# Mutating a minibinder against a YcfA family protein

The target is a YcfA family protein, or possibly one domain of it. The site considered here combines helix, strand and loop, and is lined with lysines and arginines alongside small polar and nonpolar residues. The binder is a helical protein of 90 residues. All structures and outcomes below are computed predictions, not experimental measurements.

Target sequence: MVKSRRYRGNDIINSLTNKGFERKNSHHIKLILKIDGKKTPIRTKISHSDRTTEISDNIIKKIARQLSFVNSDNKIDWDSFGRFIECSMSYEEYVGYLKDRGVI

Starting binder sequence: ESEEERAERREFRRNMFRQLRSVSRALARGASRSEIQLHIFRLYLVGVQFSDFSPRIERLAQQLQRAFKRGDRRATRRLLRRLARAARRL

Predicted complex (target, then binder):
């Protein structure tokens, strides 16, 4: 069962910044994962207008894919994404998840 | 395009060529189908991470994954060439 996909931009931003993503404010809010102070390819962005509003399904799907929550059949791993945003997946679990995908 | 965007584009290009080489090396050494599929999946993930720069690369990587899965060797080689060309234009 897919967990609720009703997230505000701030829910995403707060979760990511608490888990080692560096926030940079420019035209968009950019979030880049750093490991040991070094930037990784893992990144997403959120428009400033989406901070306090519910993010559309299409944008949530893009964020989940950019954070590498996809299975080998290219379907989104909604359970892991939900655990990550709702803070029941630790930073260390996420790093392991990324290493299994070969993206870091 | 800003300095930051240029740096991200260079990062995208570097990661694309790294993964394209990994797929090519696996094919050349006759690696197992599952090993080659894993390298192609990793190439697709690079395309997803940087899709704002090139949605076309993401689509081509997805097509490559499907072509390899169905055993279409001609389409697989053609799509690798298209991806290499697209990456050179980044």
């Amino acid at each position: 069962m897919v967990k609720s996909r009703r997230y505000r931009g701030n829910d995403i931003i707060n979760s990511l910044t608490n888990k080692g993503f560096e926030r940079k404010n420019s035209h968009h809010i950019k979030l880049i994962l750093k490991i040991d102070g070094k930037k990784t390819p893992i990144r997403t962005k959120i428009s400033h207008s989406d901070r306090t509003t519910e993010i559309s399904d299409n944008i949530i799907k893009k964020i989940a894919r950019q954070l590498s929550f996809v299975n080998s059949d290219n379907k989104i791993d909604w359970d892991s994404f939900g655990r990550f945003i709702e803070c029941s997946m630790s930073y260390e679990e996420y790093v392991g998840y990324l290493k299994d995908r070969g993206v870091i | 395009e800003s300095e930051e965007e240029r740096a991200e584009r260079r990062e995208f290009r570097r990661n694309m060529f790294r993964q394209l080489r990994s797929v090519s090396r696996a094919l050349a050494r006759g690696a197992s189908r599952s090993e080659i599929q894993l390298h192609i999946f990793r190439l697709y993930l690079v395309g997803v991470q940087f899709s704002d720069f090139s949605p076309r690369i993401e689509r081509l990587a997805q097509q490559l994954q499907r072509a390899f899965k169905r055993g279409d060797r001609r389409a697989t080689r053609r799509l690798l060439r298209r991806l290499a060309r697209a990456a050179r234009r980044l």

In the starting model, the binder's helix 2 supplies most of the interface, with helices 1 and 3 also taking part. Each trial mutates the running best, which is initially this starting design.

Trial 1. The mutation is tryptophan in place of Tyr44, a binder residue in helix 2 that rests against the target's Asn74. In this variant, the predicted bond with the target is about as strong as in the running best. The larger ring reaches the target's Val70 as well as Asn74, but the added contact brings no evident gain, and tyrosine stays.

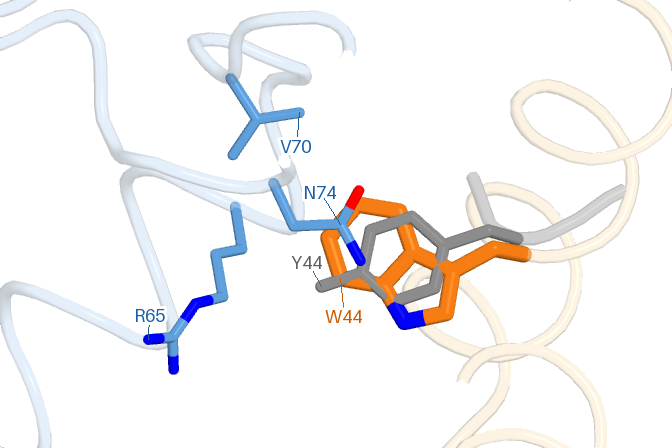
Tryptophan in place of Tyr44 near the target's Arg65, Val70 and Asn74, with the old side chain gray, the new one orange and target residues blue. Each close-up shows one of several predicted models, with close polar atoms joined by dashes; only those that persist from model to model count as bonds in the text.

Trial 2. Asparagine goes in place of Arg42, which extends from helix 2 to hydrogen-bond with the backbone of the target's Arg101 and lie against Arg101 and Gly102. For the binder carrying asparagine, the modelled association is disfavored relative to the running best. No reliable placement on the target emerges. Asparagine may be too short to reach that backbone, and arginine is retained.

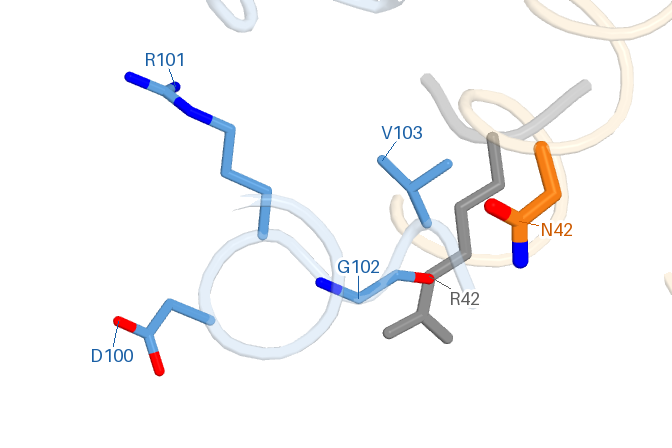
Asparagine in place of Arg42, with the target's Asp100, Arg101, Gly102 and Val103.

Trial 3. Proline is tested in place of Asp52, a helix 2 residue that forms salt bridges with the target's Lys45 and Lys62. According to the structural model, proline decreases binding. It only grazes the target's Gln66, and the binder's Phe50 gives way to its Phe12 against the target's Arg43. Proline removes the charge and also constrains the backbone, either of which could matter. It is discarded.

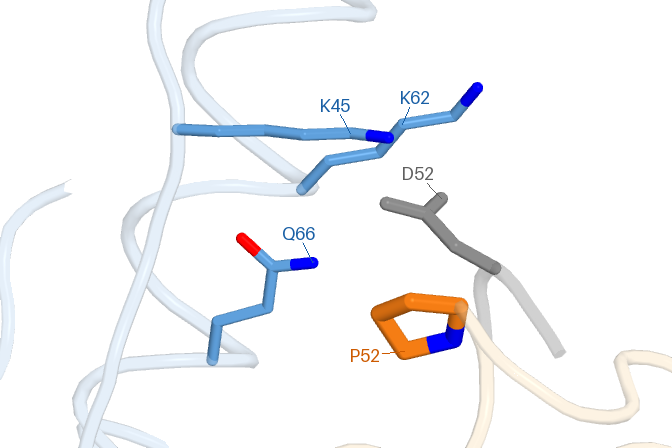
Proline in place of Asp52, with the target's Lys45, Lys62 and Gln66.

Trial 4. The mutation is glycine in place of Gln49, which sits in helix 2 against the target's Pro41. With glycine included, the binder is expected to outbind the running best by a wide margin. Glycine itself hardly contacts the target, but the binder's Leu38, Leu45 and Val46 now meet the target's Gly102, Ser68 and Pro41, respectively, while its Phe41 and Arg42 give up some packing. Glycine usually destabilizes a helix, yet removing this side chain probably lets the helix seat more closely. This variant becomes the running best.

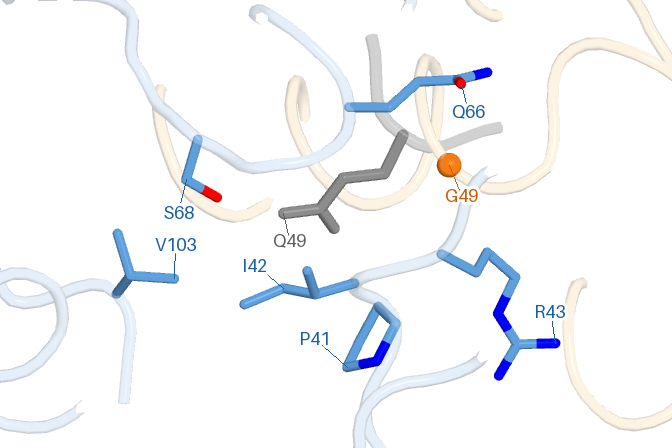
Glycine in place of Gln49, with target residues including Pro41, Arg43, Gln66 and Ser68.

Trial 5. Phenylalanine in place of Asn15 is combined with glutamine in place of Leu38. Asn15, in helix 1, just brushes the target's Pro41, and Leu38, in helix 2, lies on its Gly102. Think of the pair as a predicted upgrade to binding. The new ring covers the target's Thr40 and Pro41, and glutamine keeps the Gly102 contact, although the binder's Glu58 loses a salt bridge to the target's Lys62. Aromatic rings pack well on proline, a plausible source of the gain, but neither mutation is tested alone. Both are carried forward.

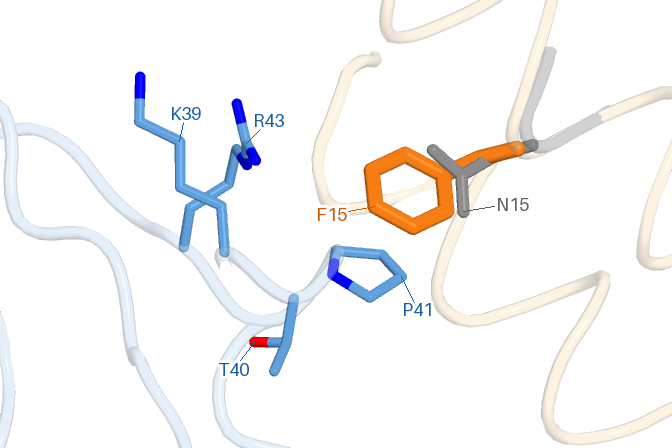
Phenylalanine in place of Asn15, with the target's Lys39, Thr40, Pro41 and Arg43.

Trial 6. Tryptophan goes in place of Glu8, and threonine in place of Gln38. Glu8, in helix 1, pairs with the target's Lys30 and Arg43, while Gln38 rests on its Gly102. In this variant, the computed bond with the target is far weaker than in the running best. The binder shifts: tryptophan lies among the target's Lys24, Lys30, Ile32, Lys39 and Arg43, threonine finds no lasting contact, and the binder's Glu11 parts from Arg43. Packing may be a poor substitute for charge pairing on this basic patch, though the two effects are not separated. Neither mutation is kept.

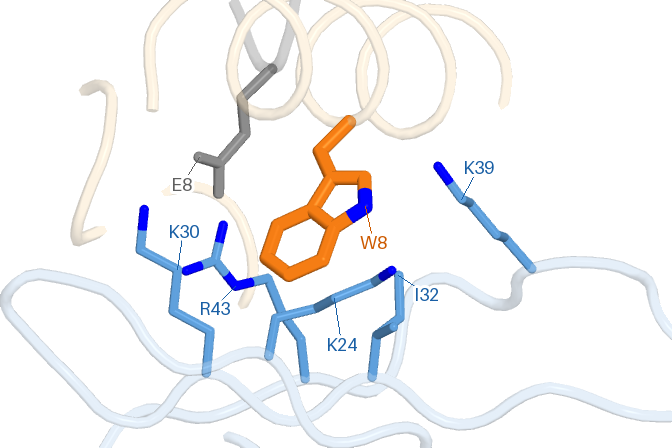
Tryptophan in place of Glu8, with the target's Lys24, Lys30, Ile32, Lys39 and Arg43.

Trial 7. The mutation is glutamate in place of Ala7, a helix 1 residue with no persistent target contact. For the binder carrying it, the predicted association is on par with the running best. Glutamate finds no partner either, which suggests that added negative charge does little without a basic group in reach. Alanine stays.

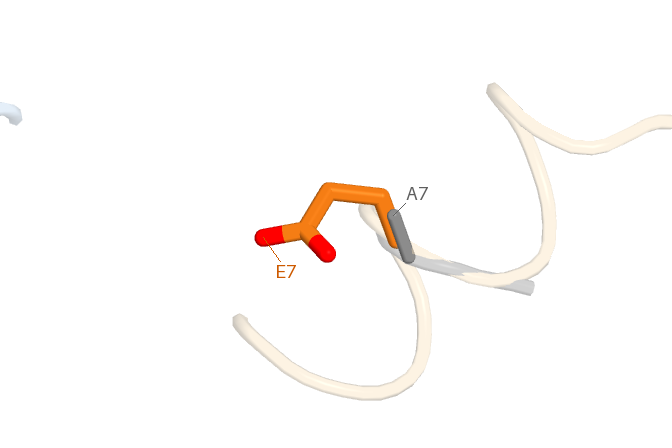
Glutamate in place of Ala7, with no target residue near enough to be drawn.

Trial 8. Isoleucine is tested in place of Glu11, which forms a salt bridge from helix 1 to the target's Arg43. According to the structural model, isoleucine greatly decreases binding. It leans on the target's Lys39, and the binder moves, breaking the contacts of its Glu8 with the target's Lys30 and its Phe15 with the target's Thr40. New salt bridges from the binder's Glu4 and Glu5 do not make up the loss. The acid at position 11 probably helps hold helix 1 in position, and it is retained.

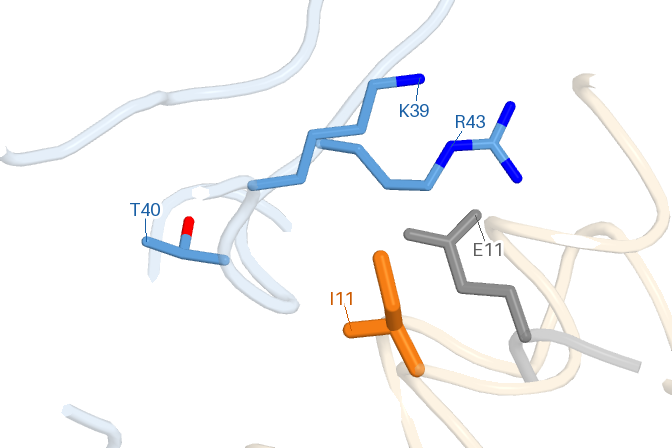
Isoleucine in place of Glu11, with the target's Lys39, Thr40 and Arg43.

Trial 9. Arginine in place of Glu11 accompanies tryptophan in place of Phe50. Glu11 pairs with the target's Arg43, and Phe50, in helix 2, lies against its Pro41 and Arg43. As long as both mutations are included, the binder is predicted to underperform the running best. Tryptophan keeps that packing and adds a hydrogen bond to the Pro41 backbone. Arginine, however, brings positive charge close to the target's Lys39, and the binder's Glu8 loses its bridge to Arg43. Charge reversal is the likelier cause, given trial 8, but tryptophan's own effect is unknown. Both are dropped.

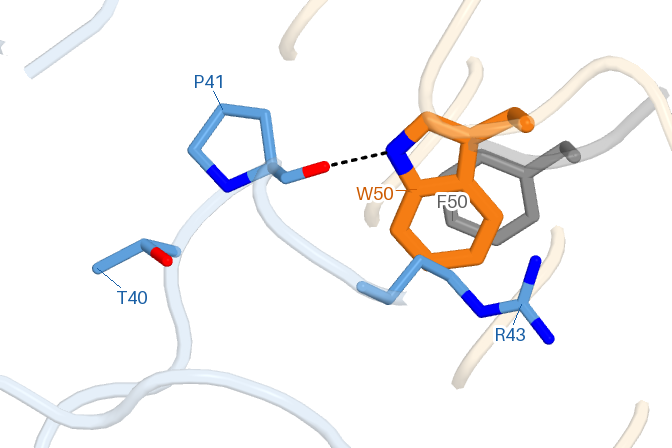
Tryptophan in place of Phe50, with the target's Thr40, Pro41 and Arg43.

Trial 10. The mutation is tyrosine in place of Phe41, whose ring projects from helix 2 against the target's Val70, Arg101 and Val103. Think of it as a neutral change in modelled binding. Tyrosine hydrogen-bonds to the target's Ser68 and the Val70 backbone, and of the old packing keeps only Val103. The polar gains may simply offset the lost packing. Phenylalanine stays.

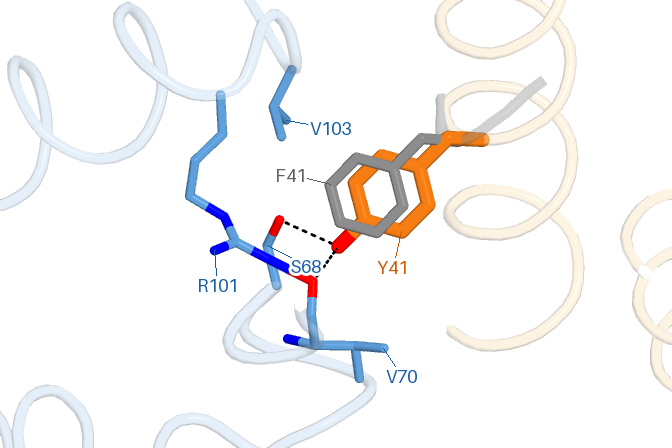
Tyrosine in place of Phe41, with the target's Ser68, Val70, Arg101 and Val103.

Trial 11. Threonine goes in place of Gln38, and glutamine in place of Asp52. The old residues respectively touch the target's Gly102 and form a salt bridge with its Lys45. In this variant, the predicted bond is about as strong as in the running best. Threonine maintains the Gly102 contact, while glutamine scarcely reaches Lys45. Unless the effects cancel, the charge at position 52 is dispensable, which points toward backbone constraint in trial 3. The tolerance of threonine likewise casts suspicion on tryptophan in trial 6. The running best is unchanged.

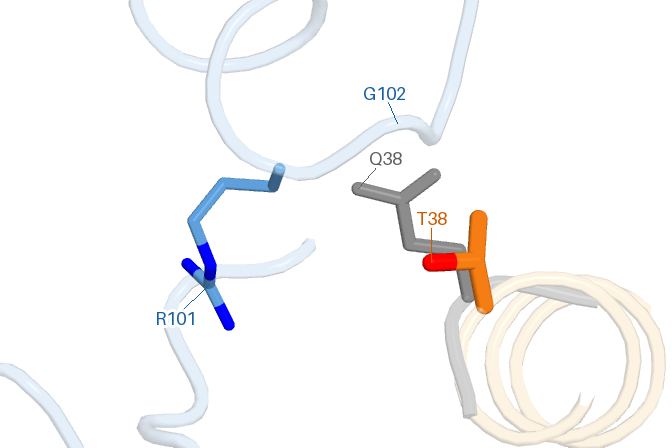
Threonine in place of Gln38, with the target's Arg101 and Gly102.

Trial 12. Phenylalanine in place of Glu8 is combined with proline in place of Leu45. Glu8 bridges to the target's Lys30 and Arg43, and Leu45, midway along helix 2, contacts its Ser68 and Val103. For the binder carrying both, the computed association is strongly disfavored relative to the running best. The model cannot place it on the target with confidence. Losing the acid could be responsible, as could proline, which breaks a helix's backbone hydrogen bonding. Neither is kept.

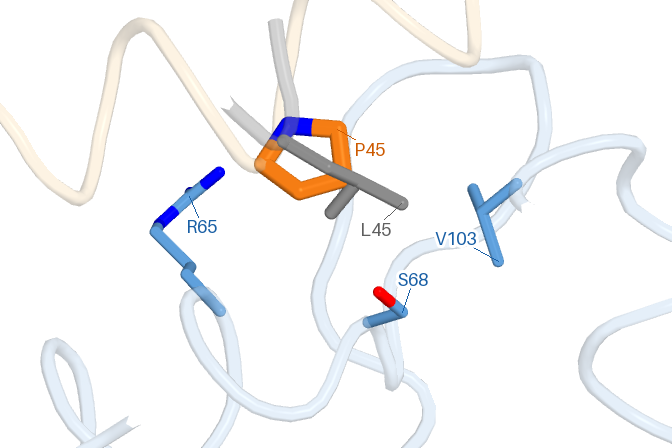
Proline in place of Leu45, with the target's Arg65, Ser68 and Val103.

Trial 13. The mutation is aspartate in place of Glu4, which lies at the start of helix 1 and only skims the target's Ser26 and Lys30. According to the structural model, it leaves binding essentially unaffected. Aspartate makes a similarly faint contact with the target's Lys24, so shortening this peripheral acid seems to matter little. Glutamate stays.

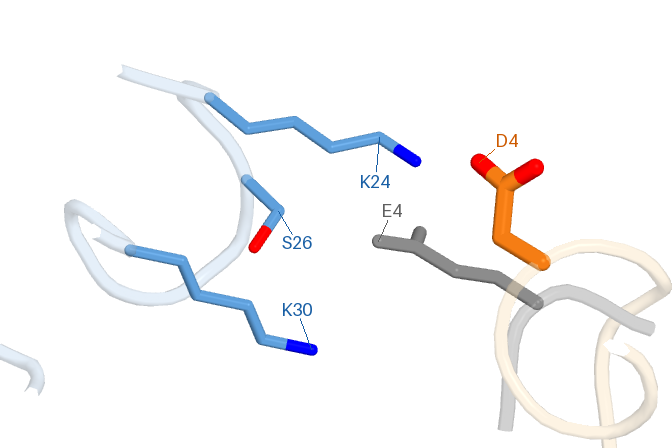
Aspartate in place of Glu4, with the target's Lys24, Ser26 and Lys30.

Trial 14. Threonine goes in place of Ser51, and phenylalanine in place of Gln65. Ser51, in helix 2, hydrogen-bonds to the target's Lys62, and Gln65, in helix 3, lightly touches its Asn74. With both included, the binder is expected to fall far short of the running best. Threonine contacts Lys62 without the hydrogen bond, phenylalanine rests on the target's Ser72, and the backbone of the binder's Val48 loses a hydrogen bond to the target's Gln66. Extra bulk may disturb these polar contacts, but neither mutation can be singled out. Both are discarded.

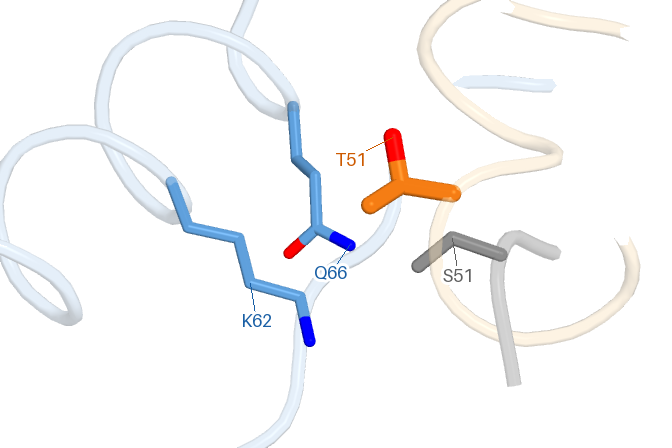
Threonine in place of Ser51, with the target's Lys62 and Gln66.

Trial 15. The mutation is tryptophan in place of Arg42, which now hydrogen-bonds to the backbone of the target's Gly102. Think of it as a predicted downgrade to binding. The ring packs against the target's Pro41, Ile42, Val103 and Ile104, but the hydrogen bond disappears, as does the bridge from the binder's Glu8 to the target's Arg43. Together with trial 2, this suggests that the position needs a long, flexible hydrogen-bond donor. Arginine is retained.

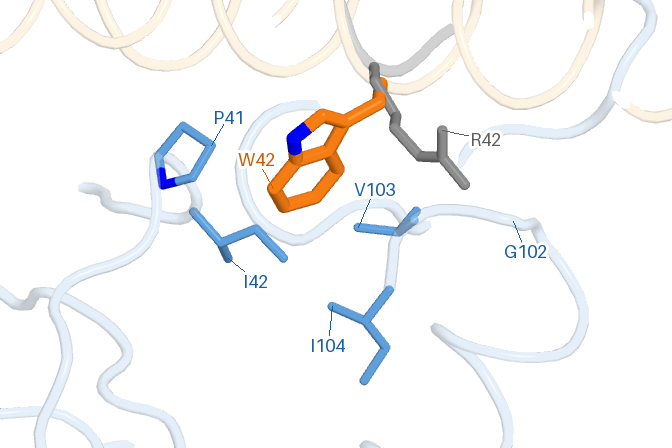
Tryptophan in place of Arg42, with the target's Pro41, Ile42, Gly102, Val103 and Ile104.

Trial 16. Aspartate is tested in place of Glu11, the partner of the target's Arg43. In this variant, the modelled bond is about as strong as in the running best. The shorter acid pairs with the target's Lys39 instead. Read beside trials 8 and 9, this implies that negative charge matters more here than the particular partner. Glutamate stays.

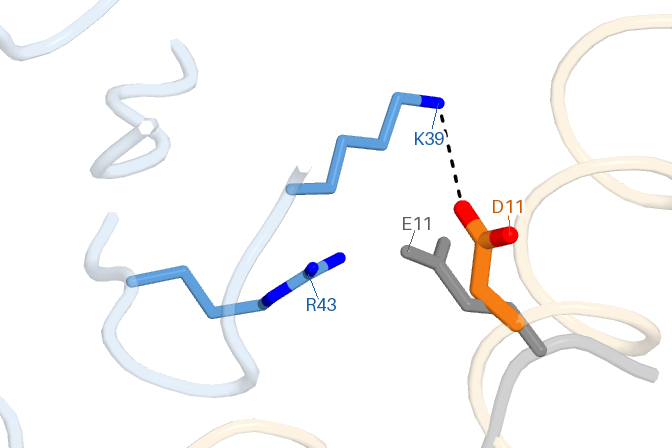
Aspartate in place of Glu11, with the target's Lys39 and Arg43.

Trial 17. Tryptophan again goes in place of Tyr44, which in the current design makes only glancing contact with the target's Arg65 and Asn74. For the binder carrying tryptophan, the predicted association is favored over the running best. The ring lies on the target's Val70 and Asn74. The binder's Gln38 gains a hydrogen bond to the backbone of the target's Gly102, and its Phe41 moves from the target's Val103 to Asn71 and Ser72. Tryptophan touches the same residues as in trial 1, so the difference may be that it now replaces a poorly engaged tyrosine. This variant becomes the running best.

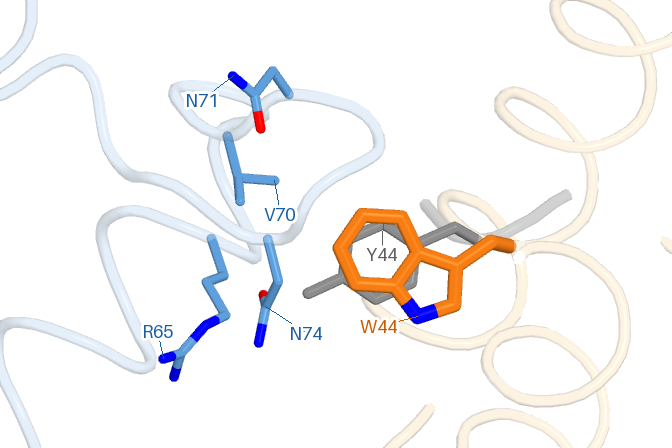
Tryptophan in place of Tyr44, with the target's Arg65, Val70, Asn71 and Asn74.

Trial 18. The mutation is aspartate in place of Glu8, now paired with the target's Lys30. According to the structural model, it leaves binding about the same. Aspartate bridges to both Lys30 and the target's Arg43, yet the extra pairing yields no clear advantage. Either acid appears to serve, and glutamate stays.

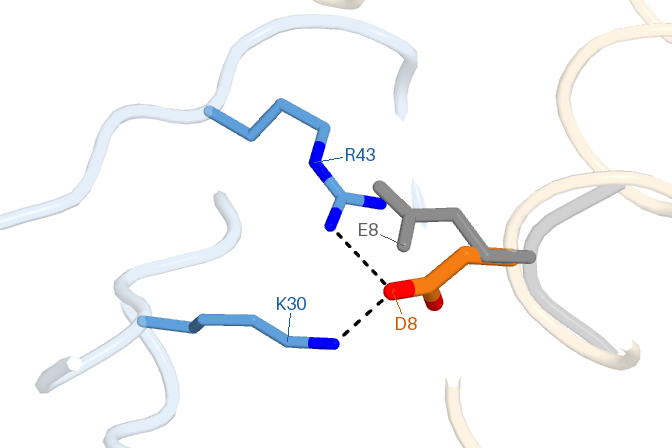
Aspartate in place of Glu8, with the target's Lys30 and Arg43.

The best design overall comes from trial 17. It carries phenylalanine in place of Asn15, glutamine in place of Leu38, tryptophan in place of Tyr44 and glycine in place of Gln49. Its interface is modelled with confidence, and it is predicted to bind far better than the starting design.

Final binder sequence: ESEEERAERREFRRFMFRQLRSVSRALARGASRSEIQQHIFRLWLVGVGFSDFSPRIERLAQQLQRAFKRGDRRATRRLLRRLARAARRL

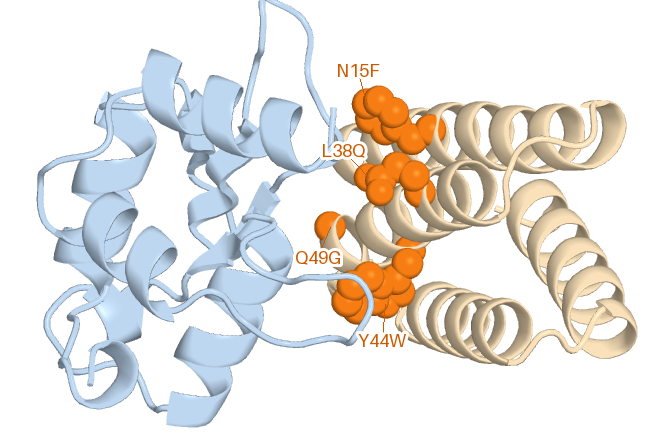
The final complex, with the target pale blue, the binder pale orange and side chains that differ from the start as orange spheres.

For this target, the predictions favor an acidic face on helix 1, with glutamate or aspartate at binder positions 8 and 11 facing the target's Lys30, Lys39 and Arg43. Around the target's Pro41 they favor glycine over glutamine at binder position 49, leaving room for the binder's Val46 and Phe50. The binder's Phe15 also packs there, though its benefit is seen only together with Gln38.

Elsewhere on helix 2, the predictions favor arginine at position 42, reaching the backbone around the target's Gly102. Position 41 accepts phenylalanine or tyrosine, and the binder's Leu45 supplies nonpolar contact with the target's Val103. Tryptophan at position 44, against the target's Val70 and Asn74, is favored once the earlier mutations are present. Binder positions 4, 7, 38 and 52 tolerate some variation.

The predictions argue against giving up the acids at binder positions 8 and 11, replacing the binder's Arg42 with a short or aromatic residue, putting proline in helix 2, and enlarging the binder's Ser51 and Gln65 together.